Biochemist: The target is an Hpt domain-containing protein from the Bacteroidota/Chlorobiota group, and our sequence may be just one domain of it.

Target: MTGNHVPGSYKYIDLNRFIHMTGNDDELKSIMLKKYIDTVARWGSDLFVAMERADFEAMRRVLHQMKPHLTMIGSEFLEKMITELHQLCHAGASEMAEIRRITTDFRDLVPDMTRELENEYEKTNG

Starting binder: MSIAEEILEELIKIYEEQKKEKEEMRIIFAYLFFMDEEPDEKLEEKVKKAATRPGYKKFITLFGRLGEEDPDLADEKIIEFALKL

In silico complex, binder last:
């Protein structure tokens, strides 16, 4: 029996800033949520591909692109994860084991993050 | 003073003038936030309806220029300004 809502709490996203930014404009909220659903899947894929190639500069570029969006919709957990990964990619090959672990963890949580975004999208569109 | 700093000073002036128009400014910030992504017809239509004044159009243009000069600063300020509304 699913309760149909998670009052003020998600595991991977935190939409307090996002909700403040969109105000009472449910159409704007829906548009942005739909864009984020596609975007998080792309991040997971792009990071993992770059990691498999040991292309730490490509990883840093993707992580850089992700940061402002995770500030808007990411939980503190995700923001810390991505900040740590960004620092490790600055060091590069000497941190490869940890880079692989965190990159894999992020890829593996993308389906759950997507489900949370989809749940919020459904709430907005009724 | 750098080009990015000059642009930001002008953006601050326009923001302070326009921030009372919260509904329009939110739509403008959402547009700016996703400028580098695939175009979205619904968002572009909303922005076209919201950004009817020269001040709004100048704000969008200057933020685009800031993004070209210092993309990190542009992203930080979009979030900062939107959250201050």
């Amino acid at each position: 029996m699913t309760g149909n809502h998670v009052p003020g709490s998600y595991k991977y996203i935190d939409l307090n800033r996002f909700i403040h930014m969109t105000g009472n404009d449910d159409e704007l909220k829906s548009i942005m949520l739909k864009k984020y659903i596609d975007t998080v899947a792309r991040w997971g894929s792009d990071l993992f591909v770059a990691m498999e190639r040991a292309d730490f500069e490509a990883m840093r570029r993707v992580l850089h692109q992700m940061k402002p969006h995770l500030t808007m919709i990411g939980s503190e957990f995700l923001e810390k994860m991505i900040t740590e990964l960004h620092q490790l990619c600055h060091a590069g090959a000497s941190e490869m084991a940890e880079i692989r672990r965190i990159t894999t963890d992020f890829r593996d949580l993308v389906p759950d993050m997507t489900r949370e975004l989809e749940n919020e999208y459904e709430k907005t569109n009724g | 003073m750098s080009i990015a700093e000059e642009i930001l000073e002008e953006l601050i002036k326009i923001y302070e003038e326009q921030k009372k128009e919260k509904e329009e400014m939110r739509i403008i910030f959402a547009y700016l936030f996703f400028m580098d992504e695939e175009p979205d017809e619904k968002l572009e239509e909303k922005v076209k309806k919201a950004a009817t004044r020269p001040g709004y159009k100048k704000f969008i243009t200057l933020f685009g220029r800031l993004g070209e000069e210092d993309p990190d600063l542009a992203d930080e300020k979009i979030i900062e300004f939107a959250l201050k509304l």

What is the site like?

Structural biologist: It is mostly helical. The target's M21, L28, I31, M32, Y36, P68 and M72 offer nonpolar surface, alongside H64 and H69, acidic D25 and E27, and basic R17, K35 and R42. The binder, an 85-residue minibinder, meets it with helices 2, 3 and 5 and the loop after helix 2. All the structures and binding effects here are computed, and none is measured.

Biochemist: The starting design is the current lead. What does K42E do in the first trial?

Structural biologist: Predicted binding is essentially unchanged. The binder's K42, in helix 3, rests against the target's I31. Glutamate does the same and adds a salt bridge to the target's K34, for no net benefit. The mutation is not kept.

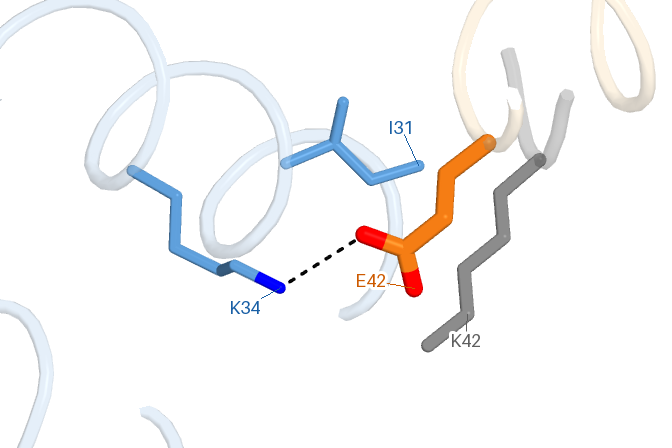
Binder mutation K42E, with the old side chain in gray, the new one in orange and the target's I31 and K34 in blue. Each close-up shows one of several predicted models, with close polar atoms joined by dashes; the description keeps to bonds found in a majority of the models.

Biochemist: And E76K, in helix 5?

Structural biologist: It ranks about the same, so the current lead stays. Neither residue makes lasting contact with the target, which probably explains why the charge reversal is tolerated.

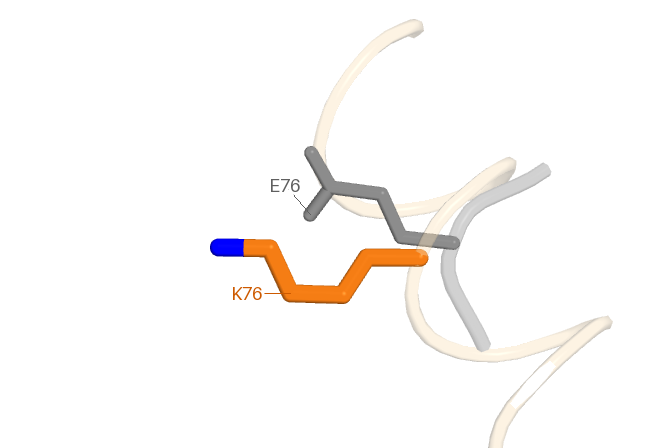
Binder mutation E76K, with no target residue near enough to be drawn.

Biochemist: How does F34D/E38Q fare?

Structural biologist: It ranks worse. The binder's F34, in helix 2, lies against the target's M32, K35, Y36 and H69, while aspartate only grazes K35. In the binder's loop, glutamine 38 lacks the backbone hydrogen bond that E38 makes to that lysine. The binder gains some contacts, including a salt bridge from D36 to the target's K35, but loses the one from E37 to the target's R42. Removing the ring is a plausible cause, though this trial cannot separate the mutations.

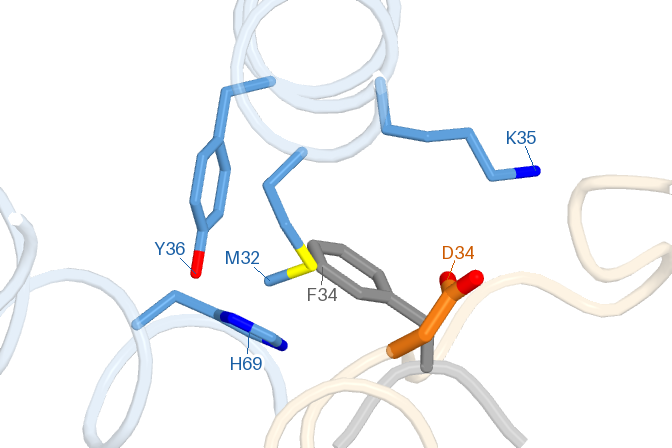
Binder mutation F34D near the target's M32, K35, Y36 and H69.

Biochemist: What about F33Q, one position earlier?

Structural biologist: Predicted binding is reduced. The binder's F33 nestles among the target's M21, P68, H69 and M72. Glutamine exchanges all that for a hydrogen bond to the target's Y36, apparently poor compensation on a largely nonpolar patch.

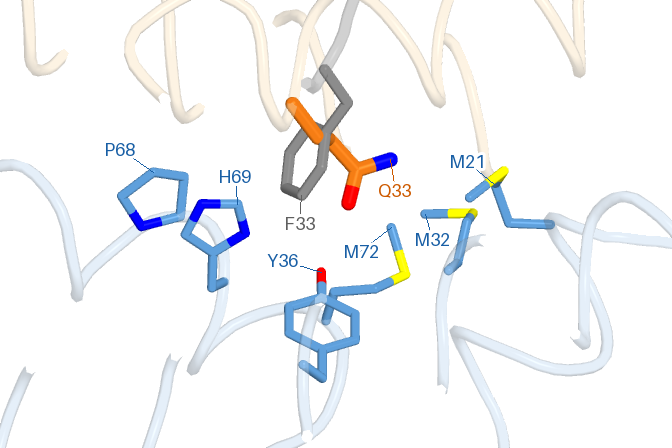
Binder mutation F33Q among the target's M21, Y36, P68, H69 and M72.

Biochemist: What happens with A30I, also in helix 2?

Structural biologist: It scores far below the current lead. The binder's A30 sits against the target's L28 and M32, and isoleucine reaches M21 as well. However, the binder's R26 loses both its packing against that methionine and its hydrogen bond to the methionine's backbone. A new salt bridge from the binder's K42 to the target's E27 does not rescue it. I infer that the branched side chain needs more room than there is.

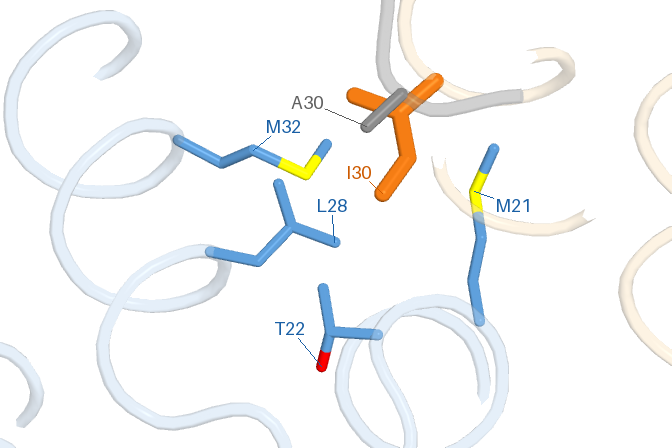
Binder mutation A30I beside the target's M21, T22, L28 and M32.

Biochemist: And D40R, in the loop?

Structural biologist: That ranks far worse. The binder's D40 only brushes the target's I31 and K35, and arginine finds no stable partner. In helix 3, the binder's K42 comes off the target's I31, and K46 off the target's L28. A positive charge near the target's K35 may be unwelcome, or the loop may settle differently.

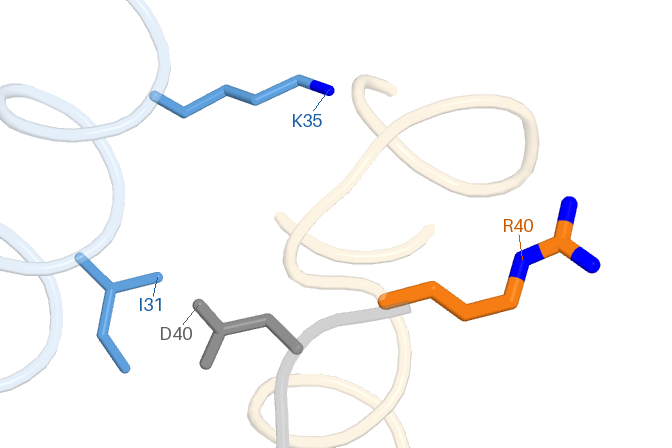
Binder mutation D40R near the target's I31 and K35.

Biochemist: How does A30Y/D72Q compare?

Structural biologist: Predicted binding is greatly reduced. Tyrosine keeps alanine's contacts, extends to the target's F18, M21 and T22, and hydrogen-bonds to the F18 backbone. In helix 5, glutamine merely leans on the target's H64, where the binder's D72 makes a hydrogen bond. The binder's R26 also leaves the target's T22 and G23, and its F33 leaves the target's P68. Crowding at binder position 30 would fit the isoleucine result, but either mutation could contribute.

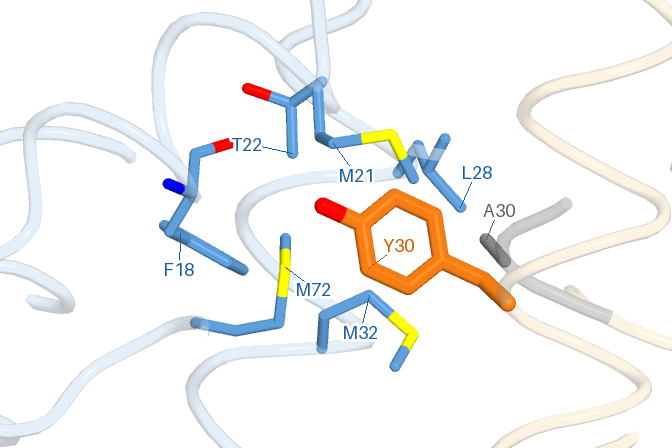
Binder mutation A30Y with the target's F18, M21, T22, L28 and M32.

Biochemist: What comes of E23Y/L43Y?

Structural biologist: The pair scores far below the current lead. The binder's E23, in helix 2, is near the like-charged D25 of the target, and tyrosine replaces that repulsion with packing and a hydrogen bond. In helix 3, the binder's L43 skims the target's L28 and I31, whereas tyrosine holds no contact.

The binder also shifts as a whole. Its I3 arrives at the target's K35, Y36 and T39, while its R26 leaves the target's T22 and G23, and its A30 leaves the target's L28. The rearrangement seems to outweigh any local gain, and I cannot assign it to either tyrosine.

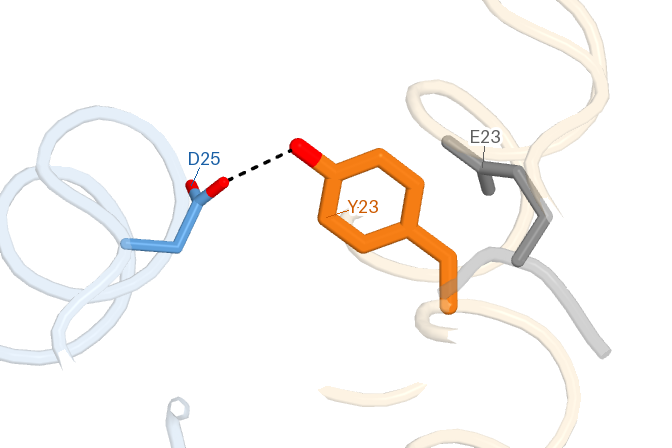
Binder mutation E23Y beside the target's D25, with the old binder laid onto the new pose.

Biochemist: And A30E?

Structural biologist: It ranks far worse. Like isoleucine, glutamate adds the target's M21 to alanine's contacts with L28 and M32. It probably brings too much bulk, and also pays for placing a charge among nonpolar side chains.

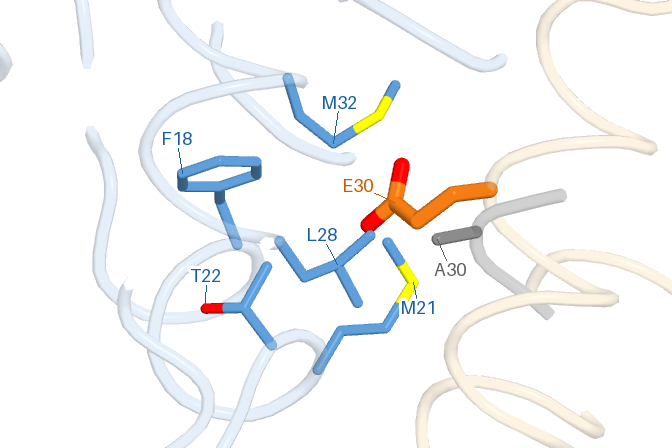
Binder mutation A30E near the target's M21, L28 and M32.

Biochemist: What does F33Y/D40E do?

Structural biologist: Predicted binding is sharply reduced. Tyrosine retains phenylalanine's contacts with the target's P68, H69 and M72, but not M21. Glutamate 40 now lies against the target's I31, and the binder's E37 against the target's K35. These modest changes do not explain so large a drop, and neither mutation is tested alone.

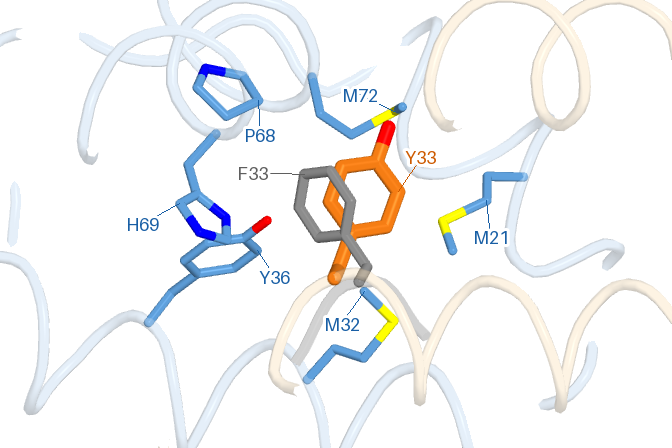
Binder mutation F33Y among the target's M21, P68, H69 and M72.

Biochemist: And F33M?

Structural biologist: It ranks better and becomes the current lead. Methionine gives up the ring's contacts with the target's M21 and P68, stays against H69 and M72, and gains a hydrogen bond to H69 involving the backbone. A flexible nonpolar chain may fit this patch more comfortably than a rigid ring, without bringing in glutamine's polar amide.

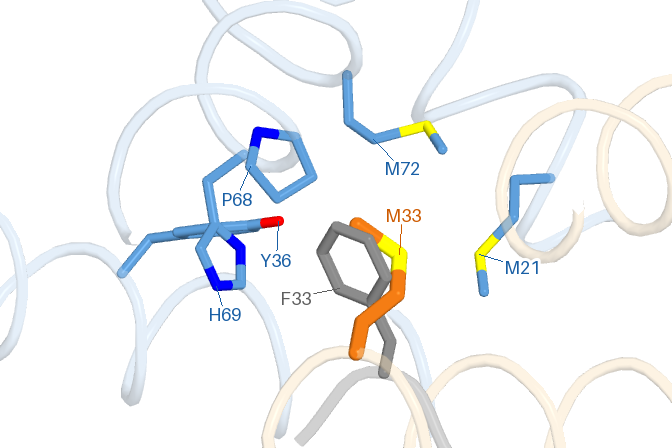
Binder mutation F33M with the target's M21, P68, H69 and M72.

Biochemist: With F33M in place, how does A30G/E38P fare?

Structural biologist: Predicted binding is improved, and both mutations join the current lead. Alanine's packing on the target's L28 and M32 gives way to glycine's faint contact with M21 and M32. Proline preserves the backbone hydrogen bond from binder position 38 to the target's K35. Glycine may let the helix sit closer, consistent with the larger residues tried there, and proline may stiffen the loop. Only the pair can be credited.

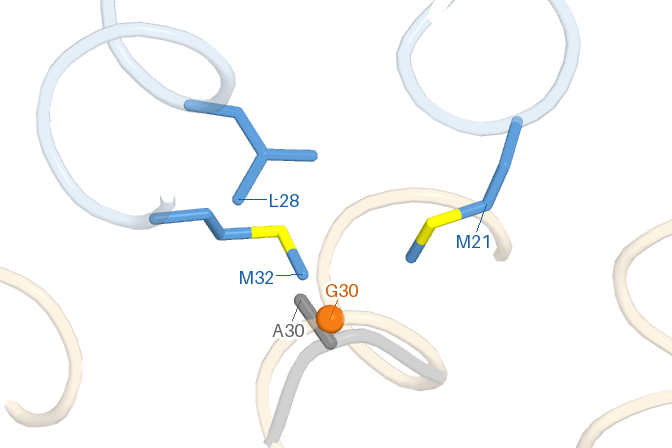
Binder mutation A30G near the target's M21, L28 and M32.

Biochemist: What about P39K, next along the loop?

Structural biologist: It scores far below the current lead. Proline and lysine alike hardly reach the target's K35, so the effect looks indirect. The binder's P38 and D40 gain packing on the target's K35 and I31, respectively. But the salt bridge from the binder's E37 to the target's R42 breaks, and the binder's K42 and K46 lose packing on the target's I31 and E27, respectively. Proline may hold the loop in shape, and the added positive charge may also matter.

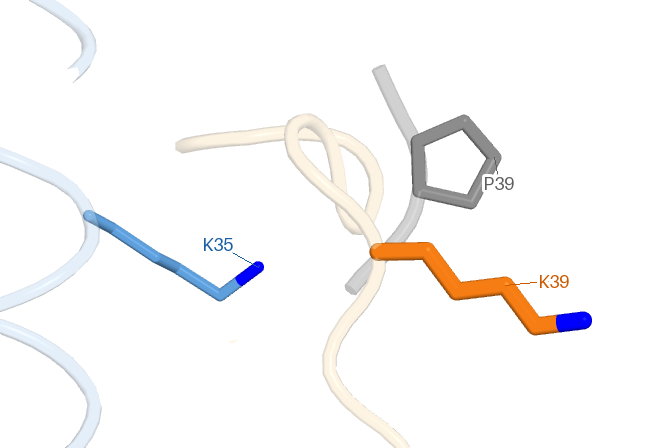
Binder mutation P39K near the target's K35.

Biochemist: And F34T?

Structural biologist: It ranks far worse. Of the ring's target partners, M32, K35, Y36 and H69, threonine keeps only K35, and the binder's M33 also slips off H69. New contacts, from the binder's E37 to the target's T39 and the binder's D40 to the target's I31, do not make up for it. This mutation stands alone and agrees with the aspartate trial, suggesting that the position needs a large nonpolar side chain.

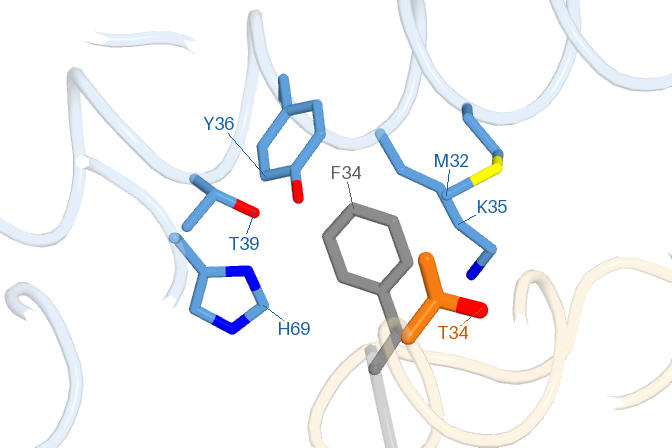
Binder mutation F34T with the target's M32, K35, Y36 and H69.

Biochemist: How does I27L/D75E do?

Structural biologist: Predicted binding is reduced. In helix 2, the binder's I27 grazes the target's D25 and L28, and leucine grazes only L28. In helix 5, glutamate keeps aspartate's contact with the target's P68 and adds a hydrogen bond to H64. The binder's R26 gains another, to the backbone of the target's H20. Those apparent gains leave the result unexplained.

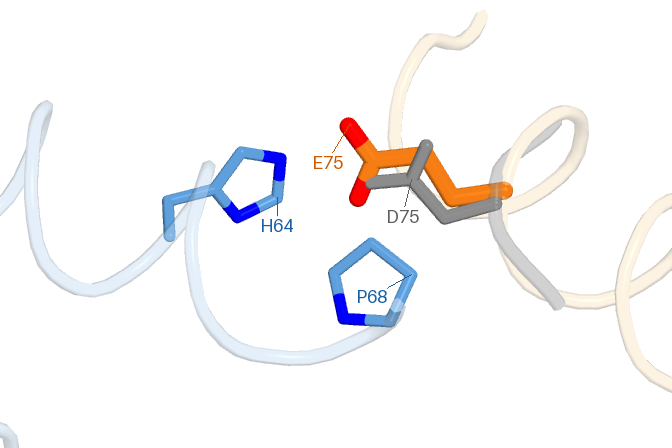
Binder mutation D75E beside the target's H64 and P68.

Biochemist: What happens with M33A?

Structural biologist: It scores below the current lead. In that design, the binder's M33 fits against the target's M32, H69 and M72. Alanine keeps the backbone hydrogen bond with H69 but none of the packing, so methionine's value appears to depend on its side chain filling the space.

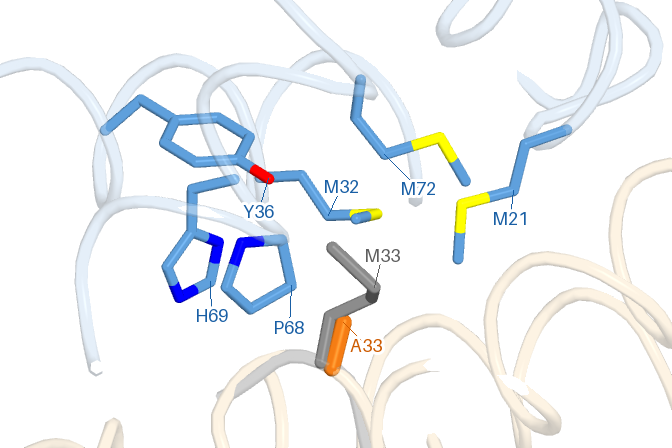
Binder mutation M33A near the target's M32, H69 and M72.

Biochemist: And L83E, in helix 5?

Structural biologist: Predicted binding is about unchanged, and the mutation is not kept. The binder's L83 touches the target's R17 and M72. Glutamate instead forms a salt bridge with R17 and a backbone hydrogen bond with the target's H20. The polar contacts seem roughly to repay the lost packing.

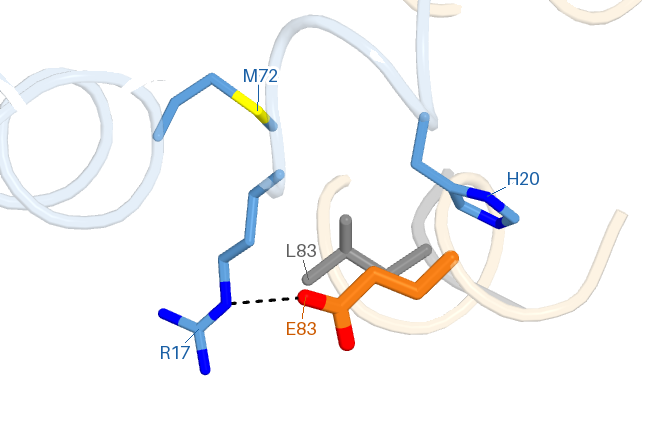
Binder mutation L83E with the target's R17, H20 and M72.

Biochemist: What does I27V/P71F do?

Structural biologist: It ranks level with the current lead, which stays. Valine, like isoleucine, only skims the target's D25 and L28. In helix 5, phenylalanine lies against the target's H64, which proline scarcely reaches, but the pair brings no predicted gain.

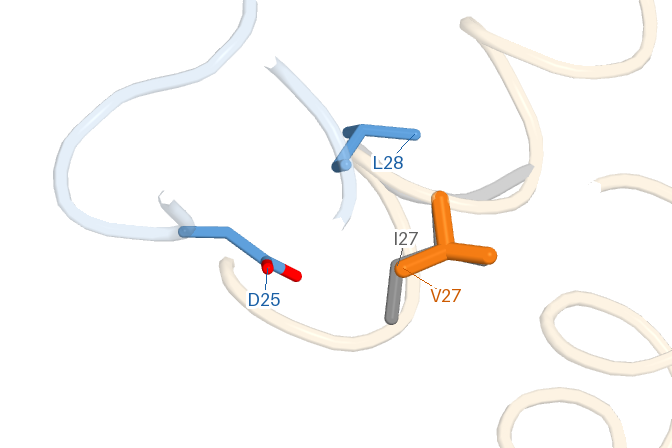
Binder mutation I27V near the target's D25 and L28.

Biochemist: Which design is best overall?

Structural biologist: The one carrying A30G/F33M/E38P. It ranks better than the start, and its interface is predicted with confidence.

Final binder: MSIAEEILEELIKIYEEQKKEKEEMRIIFGYLMFMDEPPDEKLEEKVKKAATRPGYKKFITLFGRLGEEDPDLADEKIIEFALKL

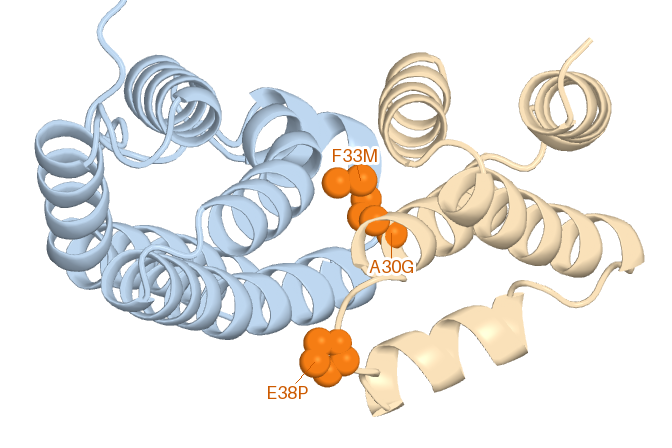
The final complex, with the target in pale blue, the binder in pale orange and the side chains that differ from the start as orange spheres.

Biochemist: So what does this target want from a binder?

Structural biologist: The predictions favor a nonpolar center on binder helix 2. That means methionine at 33 against the target's M32, H69 and M72, phenylalanine at 34 against the target's M32, K35, Y36 and H69, and very little side chain at 30. In the loop they favor proline at 39 and aspartate at 40, with proline at 38 helping only as far as we can tell from its pairing with glycine 30.

Around that center, the best model has the binder's R26 hydrogen-bonded to the target's M21 backbone, and the binder's D72 to the target's H64. Salt bridges join the binder's E37 to the target's R42, and the binder's K46 to the target's D25 and E27, though none of these binder residues is tested alone. Binder positions 42, 76 and 83 tolerate the charge changes tried.

The predictions argue against bulk at binder position 30, glutamine or alanine at 33, small polar residues at 34, and positive charge at 39 or 40. They also give little reward for extra contacts as such, especially when existing ones are displaced.